Researcher: The target is a metal-binding protein from Azospirillum, with this sequence: MIHIERRRLLRGGLAFALTGTFVPVVWRPFAADASVPELRVYRDASCGCCGAWVKRMEVEGFSAAVITIDDLPRKKVELGLPASLWSCHSATVGGYVLEGHVPPSSVKRLLSERPNVRGIAVPNMPIGSPGMEMGGRKETYAVMIFAEGANPAVWEWH

The starting minibinder is: DFDDEMKDDPEFYETYQFLKERFPFYAKKPEFKDFMKREKKKFKKDKDVAKVMRDFKKFMRENKQ

The two are predicted to dock like this:
């Protein structure tokens, strides 16, 4: 039984694990996808459900920076969000505005197609939207698309 | 105690637990217990989770501070 030599050789790969500073850099091509800009999330301290939404986005490969602010309504105005679309949190990604519990697939489509718009929104907090999962319950909801000087329109039904 | 009071119906209890988990800021408000008692009474008749959620969204607007 050659357990001594093979075990030491396999364990000697610990120096290989110490090169994790190099290997993780090489291994990170999934995170280095050119289509994955940082997700910046603005919330107030009362927003508990947006944490669940951020987790859903992170599972889908987004890197999120969560920023808690005192005056979220002012931020929404600064981002160009019509009040009719407002929800519990706002975010930016790749020059676009995201409002509320937008599905990761909708964000990926937005970044792939790059329409000439300000962003997308899921108004309110529909049951079953990402981060609002209540067992098997799901409301039908719209992902709205919006731009300065235009009325918001339905972009997707979910 | 209060949690036990909410266990009478499994679906309502699941909704109550969801609200505590996702909305702890509002679930810690003193008004939340009275809200849940009123919703429990309505739910015994209607069994309408979507209505509980609509009422809770109103509760959040009224208790933001």
């Amino acid at each position: 039984m050659i357990h001594i030599e093979r075990r030491r050789l396999l364990r000697g790969g610990l120096a290989f694990a110490l090169t994790g500073t190099f290997v993780p850099v090489v291994w990170r091509p999934f995170a280095a996808d050119a289509s994955v800009p940082e997700l910046r999330v603005y919330r107030d301290a009362s927003c508990g459900c947006c944490g669940a939404w951020v987790k859903r986005m992170e599972v889908e490969g987004f890197s999120a920076a969560v920023i808690t602010i005192d005056d979220l309504p002012r931020k929404k105005v600064e981002l160009g969000l019509p009040a009719s679309l407002w929800s519990c949190h706002s975010a930016t990604v790749g020059g676009y505005v995201l409002e509320g519990h937008v599905p990761p697939s909708s964000v990926k489509r937005l970044l792939s197609e790059r329409p000439n718009v300000r962003g997308i929104a899921v108004p309110n907090m529909p049951i079953g939207s990402p981060g609002m999962e209540m067992g098997g319950r799901k409301e039908t909801y719209a992902v709205m698309i919006f731009a300065e000087g235009a009325n918001p329109a339905v972009w997707e039904w979910h | 105690d209060f949690d036990d009071e909410m266990k009478d119906d499994p679906e309502f209890y699941e909704t109550y637990q969801f609200l505590k988990e996702r909305f702890p800021f509002y679930a810690k408000k003193p008004e939340f217990k009275d809200f849940m008692k009123r919703e429990k009474k309505k739910f015994k008749k209607d069994k309408d989770v979507a209505k509980v959620m609509r009422d809770f969204k109103k509760f959040m607007r009224e208790n933001k501070q």

Modeller: Every structure and every effect on binding described here is computed, not measured.

Researcher: What does F23V do, in the loop after the binder's second helix?

Modeller: It brings a large predicted loss. The binder's Phe23 rests against the target's Cys49, Met125 and Met132, whereas the valine variant has no reliable placement. Valine is probably too short to fill this sulfur-rich, nonpolar patch. The starting design remains the template, the best design so far and the base for new edits.

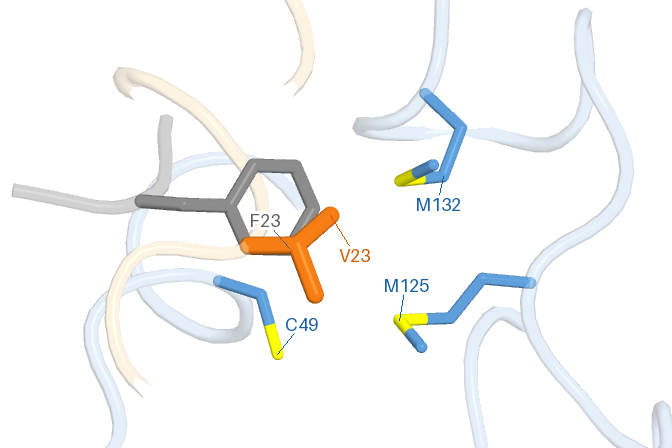
F23V beside the target's Cys49, Met125 and Met132, with the old side chain gray, the new one orange and target residues blue. Only one of the repeated predictions is pictured each time, with dashes for its possible hydrogen bonds; only those that persist from model to model count as bonds in the text.

Researcher: And V49I, in the fifth helix?

Modeller: Predicted affinity falls sharply, so the edit is dropped. Isoleucine touches the target's Arg137 as valine does, and the binder's Phe18 picks up the target's Glu133. These contacts do not explain the loss.

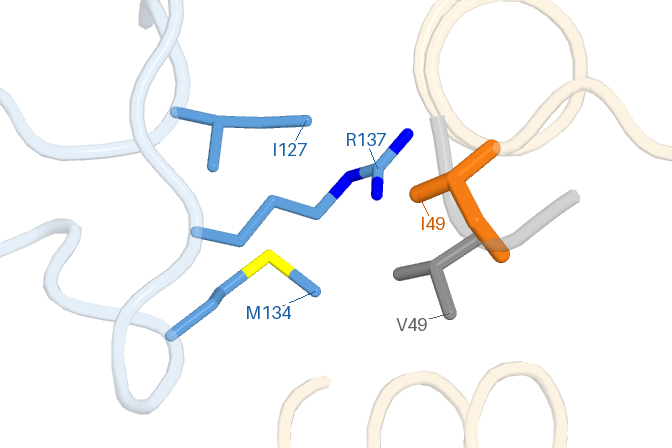
V49I with the target's Ile127, Met134 and Arg137.

Researcher: What about T15M, F25Q and V49W together, in the second, third and fifth helices?

Modeller: This variant ranks better and becomes the template. The binder's Met15 keeps threonine's contact with the target's Met134, and its Gln25 stays against the target's Ser46. Where valine meets only the target's Arg137, tryptophan also spreads across Ile127, Met134, Lys138 and Glu139. That broad ring plausibly helps, though no edit is tested alone here.

Elsewhere, the binder's Glu14 gains a salt bridge to the target's Arg137, and its Phe18 reaches the target's Ile127 and Glu133. The binder's Tyr26 and Lys64 lose the target's Ser46 and Asp44, respectively.

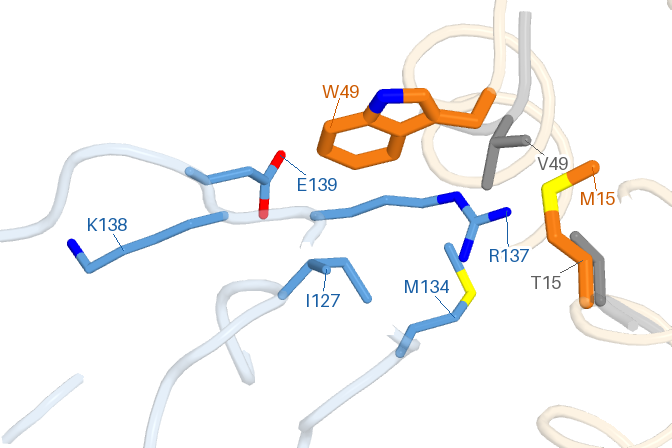
V49W and T15M with the target's Ile127, Met134, Arg137, Lys138 and Glu139.

Researcher: How does E11R fare, in the second helix?

Modeller: Predicted affinity is lower, and the template keeps Glu11. That glutamate forms a salt bridge with the target's Arg137. Arginine leaves a backbone hydrogen bond there but puts positive charges close together, which likely accounts for the loss.

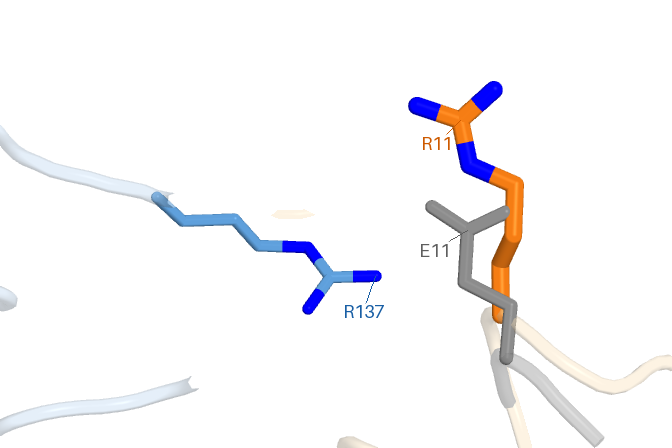
E11R next to the target's Arg137.

Researcher: Suppose R22M in the second helix comes with W49V and K57R in the fifth?

Modeller: The variant ranks far worse and is set aside. The binder's Arg22 lies against the target's Cys49 and Ala52, hydrogen-bonds to the backbones of Cys49 and Gly131, and forms a salt bridge with Glu133. Methionine only grazes that site, and valine skims part of the surface tryptophan covers. At binder position 57, a hydrogen bond to the target's Asn124 backbone and a salt bridge to Glu139 give way to contact with Met125. Any of these changes could contribute.

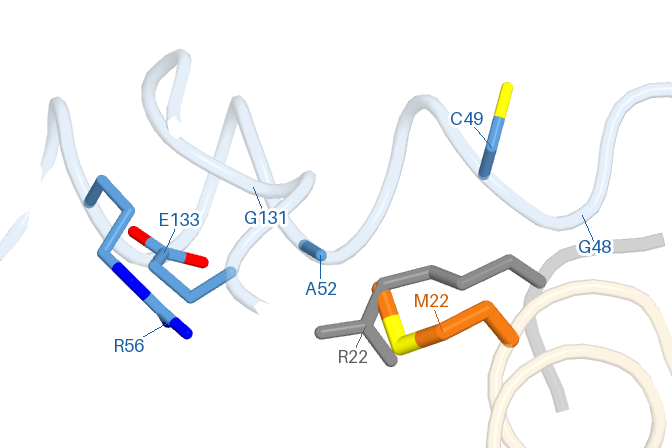
R22M among the target's Gly48, Cys49, Ala52, Arg56, Gly131 and Glu133.

Researcher: What follows from E14P, R22Q and F23L, in the second helix and the loop beyond?

Modeller: A steep fall in predicted affinity, so none is kept. No dependable complex emerges. The edits remove the charges that pair with the target's Arg137 and Glu133, along with the ring against its Met125 and Met132. Proline, lacking a backbone amide hydrogen, may also disturb the helix.

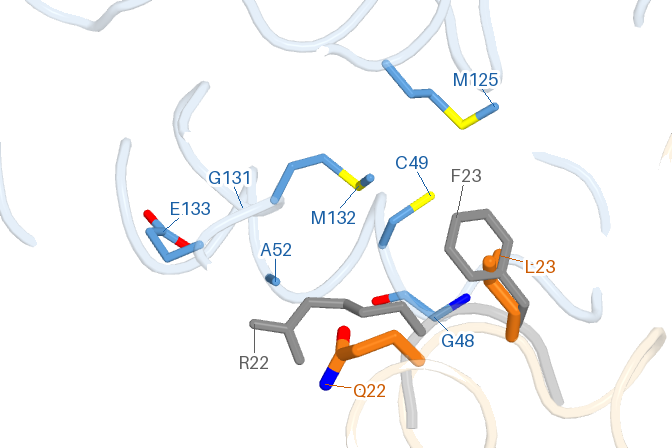
R22Q and F23L, laid onto the template's pose, near the target's Cys49, Met125, Met132 and Glu133.

Researcher: And E11N, R22S and K57F?

Modeller: Predicted affinity is much lower, leaving the template unchanged. The binder's Asn11 trades a salt bridge for a hydrogen bond to the target's Arg137. Its Ser22 only brushes the target's Gly48 and Cys49, losing arginine's polar network. Its Phe57 gives up lysine's polar bonds but meets the target's Trp86, Ser87, Cys88, Asn124 and Met125. That wider contact apparently cannot offset what is lost.

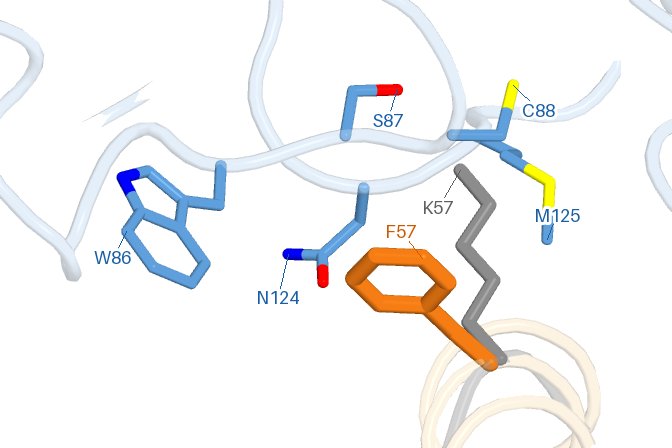
K57F, with the old binder laid onto the new pose, beside the target's Trp86, Ser87, Cys88, Asn124 and Met125.

Researcher: What does R22H do by itself?

Modeller: It ranks worse, so the binder keeps Arg22. Histidine preserves the hydrogen bonds to the target's Cys49 and Gly131 backbones, but loses the Glu133 salt bridge and the close fit against Cys49 and Ala52. Arginine's reach and charge seem worth the cost of sitting near the target's positive Arg56.

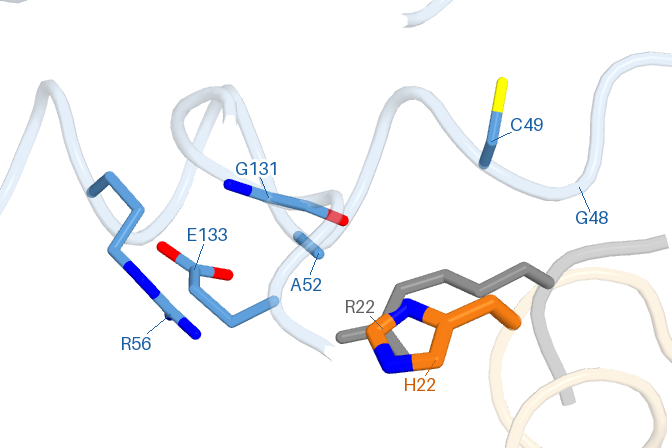
R22H with the target's Cys49, Ala52, Arg56, Gly131 and Glu133.

Researcher: How about Q25F, which restores the third helix's original residue?

Modeller: That gives a predicted gain, and the variant becomes the template. Both side chains touch the target's Ser46, but the binder's Lys64 now regains its salt bridge to the target's Asp44 and hydrogen-bonds to Ser46. The ring may help seat this edge of the interface. This suggests that the earlier predicted gain comes from T15M, V49W or both, despite F25Q.

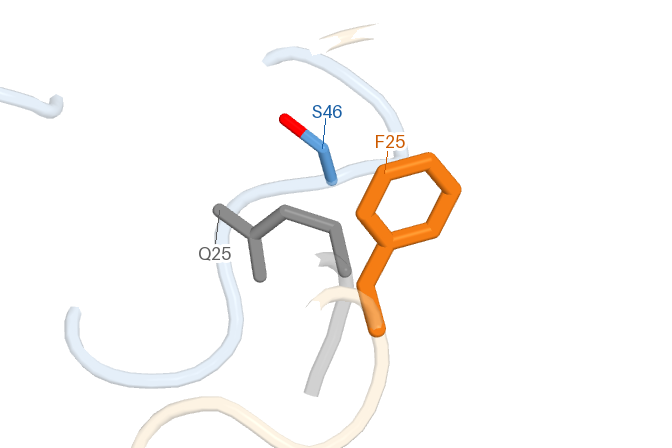
Q25F beside the target's Ser46.

Researcher: What happens with F18K, R22Q and F23H, around the end of the second helix?

Modeller: Predicted affinity falls a long way, and the template stands. Its Phe18 lies across the target's Ile127, Met132, Glu133 and Met134, while the variant cannot be placed with confidence. Putting charged and polar groups where the phenylalanines cover largely nonpolar surface is probably costly, as is losing the binder's Arg22 salt bridge.

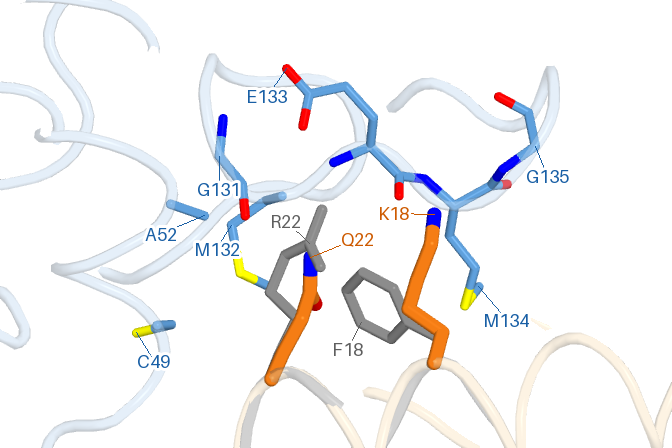
R22Q and F18K, laid onto the template's pose, near the target's Cys49, Met132, Glu133 and Met134.

Researcher: And E14D, F18H and K57E?

Modeller: The predicted loss is large, so these are discarded. With the variant's position uncertain, only the old contacts offer clues. Aspartate may be too short to reach the target's Arg137, and histidine is more polar than phenylalanine. Glutamate's side chain also cannot donate a hydrogen bond to the target's Met125 backbone, the partner of Lys57 in this template.

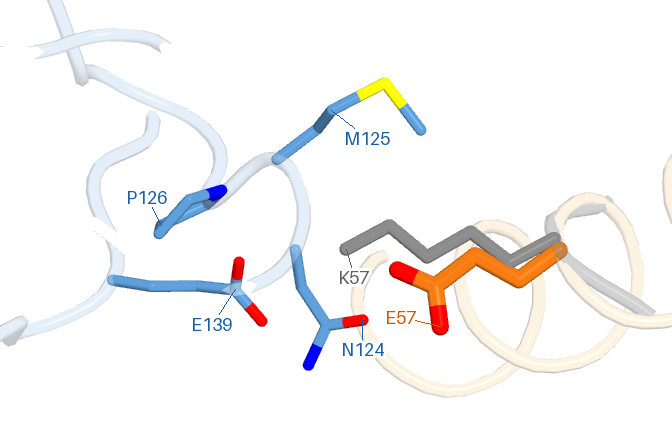
K57E, laid onto the template's pose, with the target's Asn124, Met125, Pro126 and Glu139.

Researcher: What is the effect of F23Y alone?

Modeller: It ranks far worse, and the binder keeps Phe23. Tyrosine adds only a hydroxyl, yet no convincing bound arrangement remains. The space among the target's Cys49, Met125 and Met132 may lack room or a hydrogen-bond partner for it. Taken with valine, this suggests that neither a nonpolar side chain nor a ring is sufficient in itself.

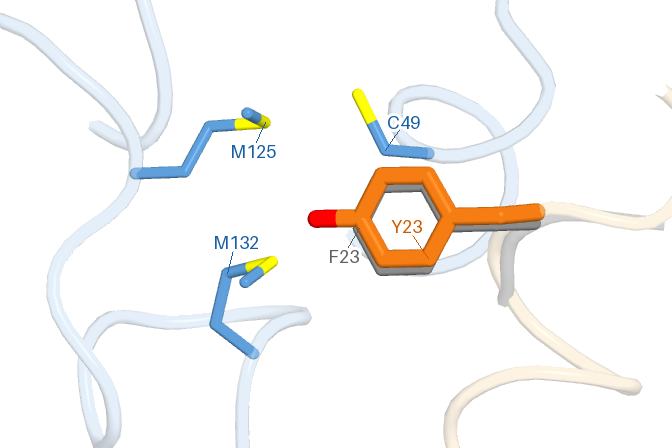
F23Y with the target's Cys49, Met125 and Met132.

Researcher: What about E11Q and F23R, with P24I at the start of the third helix?

Modeller: Predicted affinity is far lower, and nothing carries forward. The variant has no trustworthy pose. Glutamine removes a charge facing the target's Arg137, while arginine brings one to the nonpolar patch around its Met125. The binder's Pro24 hardly meets the target's Gly48, but may shape the turn into the helix. These possible costs cannot be separated.

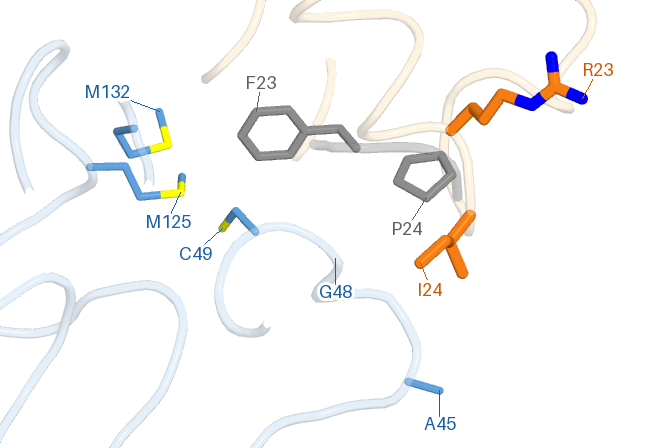
F23R and P24I, laid onto the template's pose, near the target's Gly48, Cys49, Met125 and Met132.

Researcher: How does F18T compare with the template?

Modeller: It shows a large predicted loss, so the binder's Phe18 stays. Threonine retains the target's Met134 but loses Ile127, Met132 and Glu133. The binder's Arg22 also fits less closely against the target's Cys49, though its Met60 gains contact with the target's Met125. A small polar side chain seems unable to span the surface the ring covers.

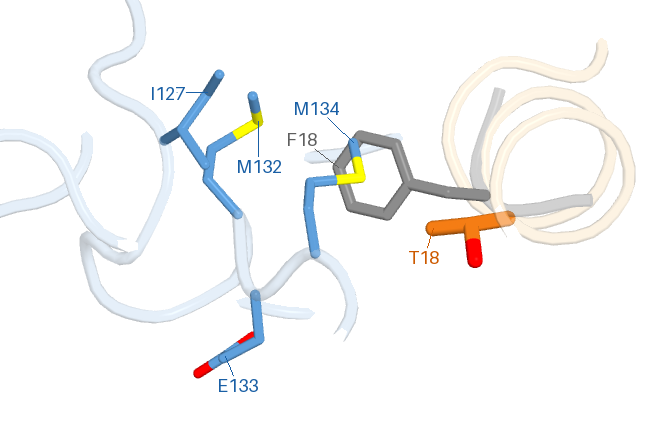
F18T with the target's Ile127, Met132, Glu133 and Met134.

Researcher: And the combination of E14K, R22L and F25M?

Modeller: It ranks much worse and is not adopted. Its placement is too uncertain to assign new contacts. Lysine would face the like charge of the target's Arg137, leucine cannot form a salt bridge with Glu133, and methionine replaces the ring beside Ser46. Each may play a part.

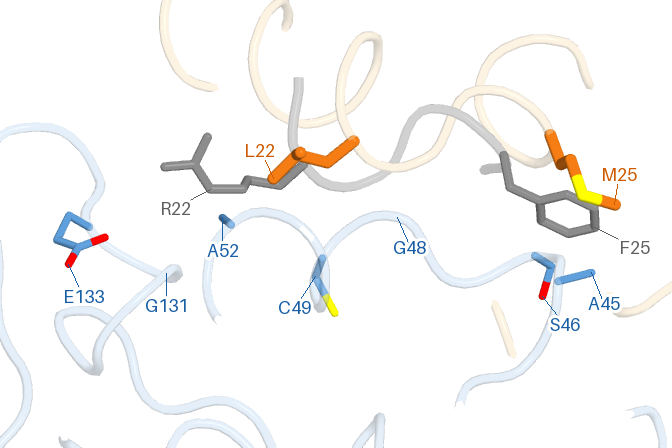
R22L and F25M near the target's Ser46, Cys49, Ala52, Gly131 and Glu133.

Researcher: What do E11I and F25A do alongside M60F, in the fifth helix?

Modeller: Predicted affinity falls steeply, so the template holds. The binder's Phe60 meets the target's Met125 more fully than methionine does. However, isoleucine scarcely reaches the target's Arg137 and cannot pair with its charge, alanine only skims the target's Ser46, and the binder's Lys64 loses its hydrogen bond to that serine. Those losses probably dominate, leaving the effect of M60F alone unknown.

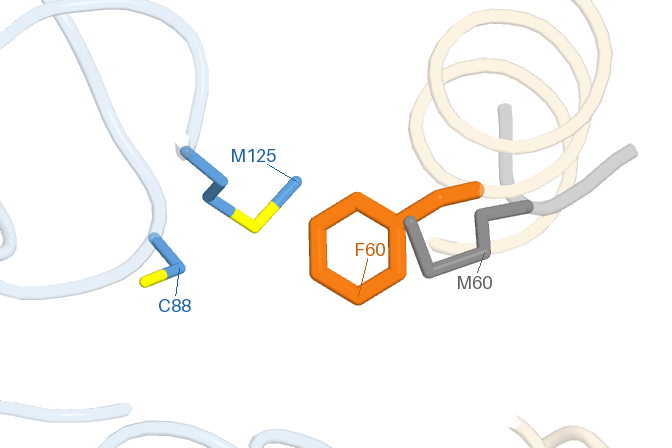
M60F beside the target's Cys88 and Met125.

Researcher: What about E14G, with M53E in the fifth helix and K64I in the tail?

Modeller: These bring a large predicted loss and are left out. No clear binding pose emerges. The edits remove salt bridges to the target's Arg137 and Asp44, and put a charge where the binder's Met53 meets the target's nonpolar Ile127 and Met134. Glycine may loosen the second helix too.

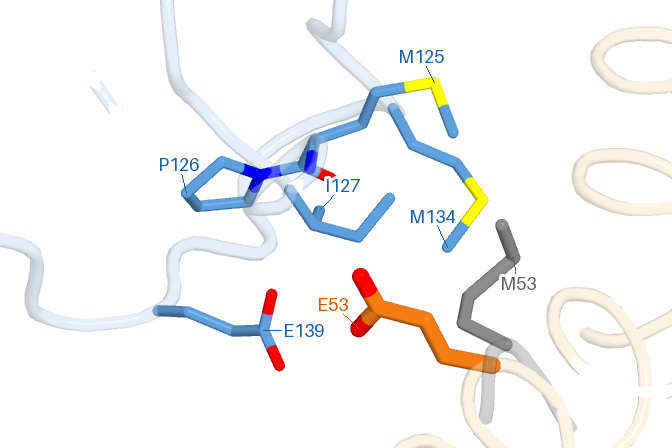
M53E, laid onto the template's pose, with the target's Met125, Pro126, Ile127, Met134 and Glu139.

Researcher: Which design is best overall?

Modeller: The template carrying T15M and V49W, with Phe25 restored. Its predicted affinity is far higher than the starting design's, and its interface is modelled with confidence. Its sequence is: DFDDEMKDDPEFYEMYQFLKERFPFYAKKPEFKDFMKREKKKFKKDKDWAKVMRDFKKFMRENKQ

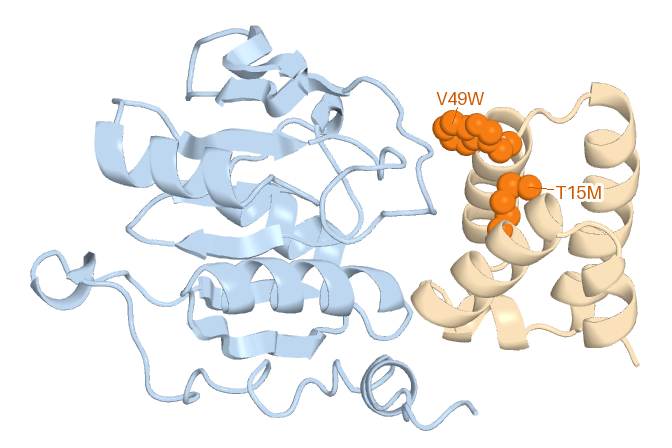
The whole final complex, with the target pale blue, the binder pale orange and the side chains changed by T15M and V49W as orange spheres.

Researcher: What does this target want from a binder?

Modeller: The predictions favor nonpolar cover for its methionine-rich surface. That means phenylalanine at binder position 23, against the target's Cys49, Met125 and Met132, and at binder position 18, across the target's Ile127, Met132 and Met134. The binder's Met15, Trp49 and Met53 extend that cover, although their separate contributions are unresolved.

Around this core, they favor arginine at binder position 22 for the target's Gly131 backbone and Glu133, and glutamate at binder position 11, and probably 14, for the target's Arg137. The binder's Phe25, and perhaps its Lys64, support the edge at the target's Ser46 and Asp44.

They disfavor shrinking the core phenylalanines or making them more polar, even by a hydroxyl, as well as replacing the binder's Arg22 or placing positive charge beside the target's Arg137. Even a conservative edit such as V49I can carry a large predicted loss.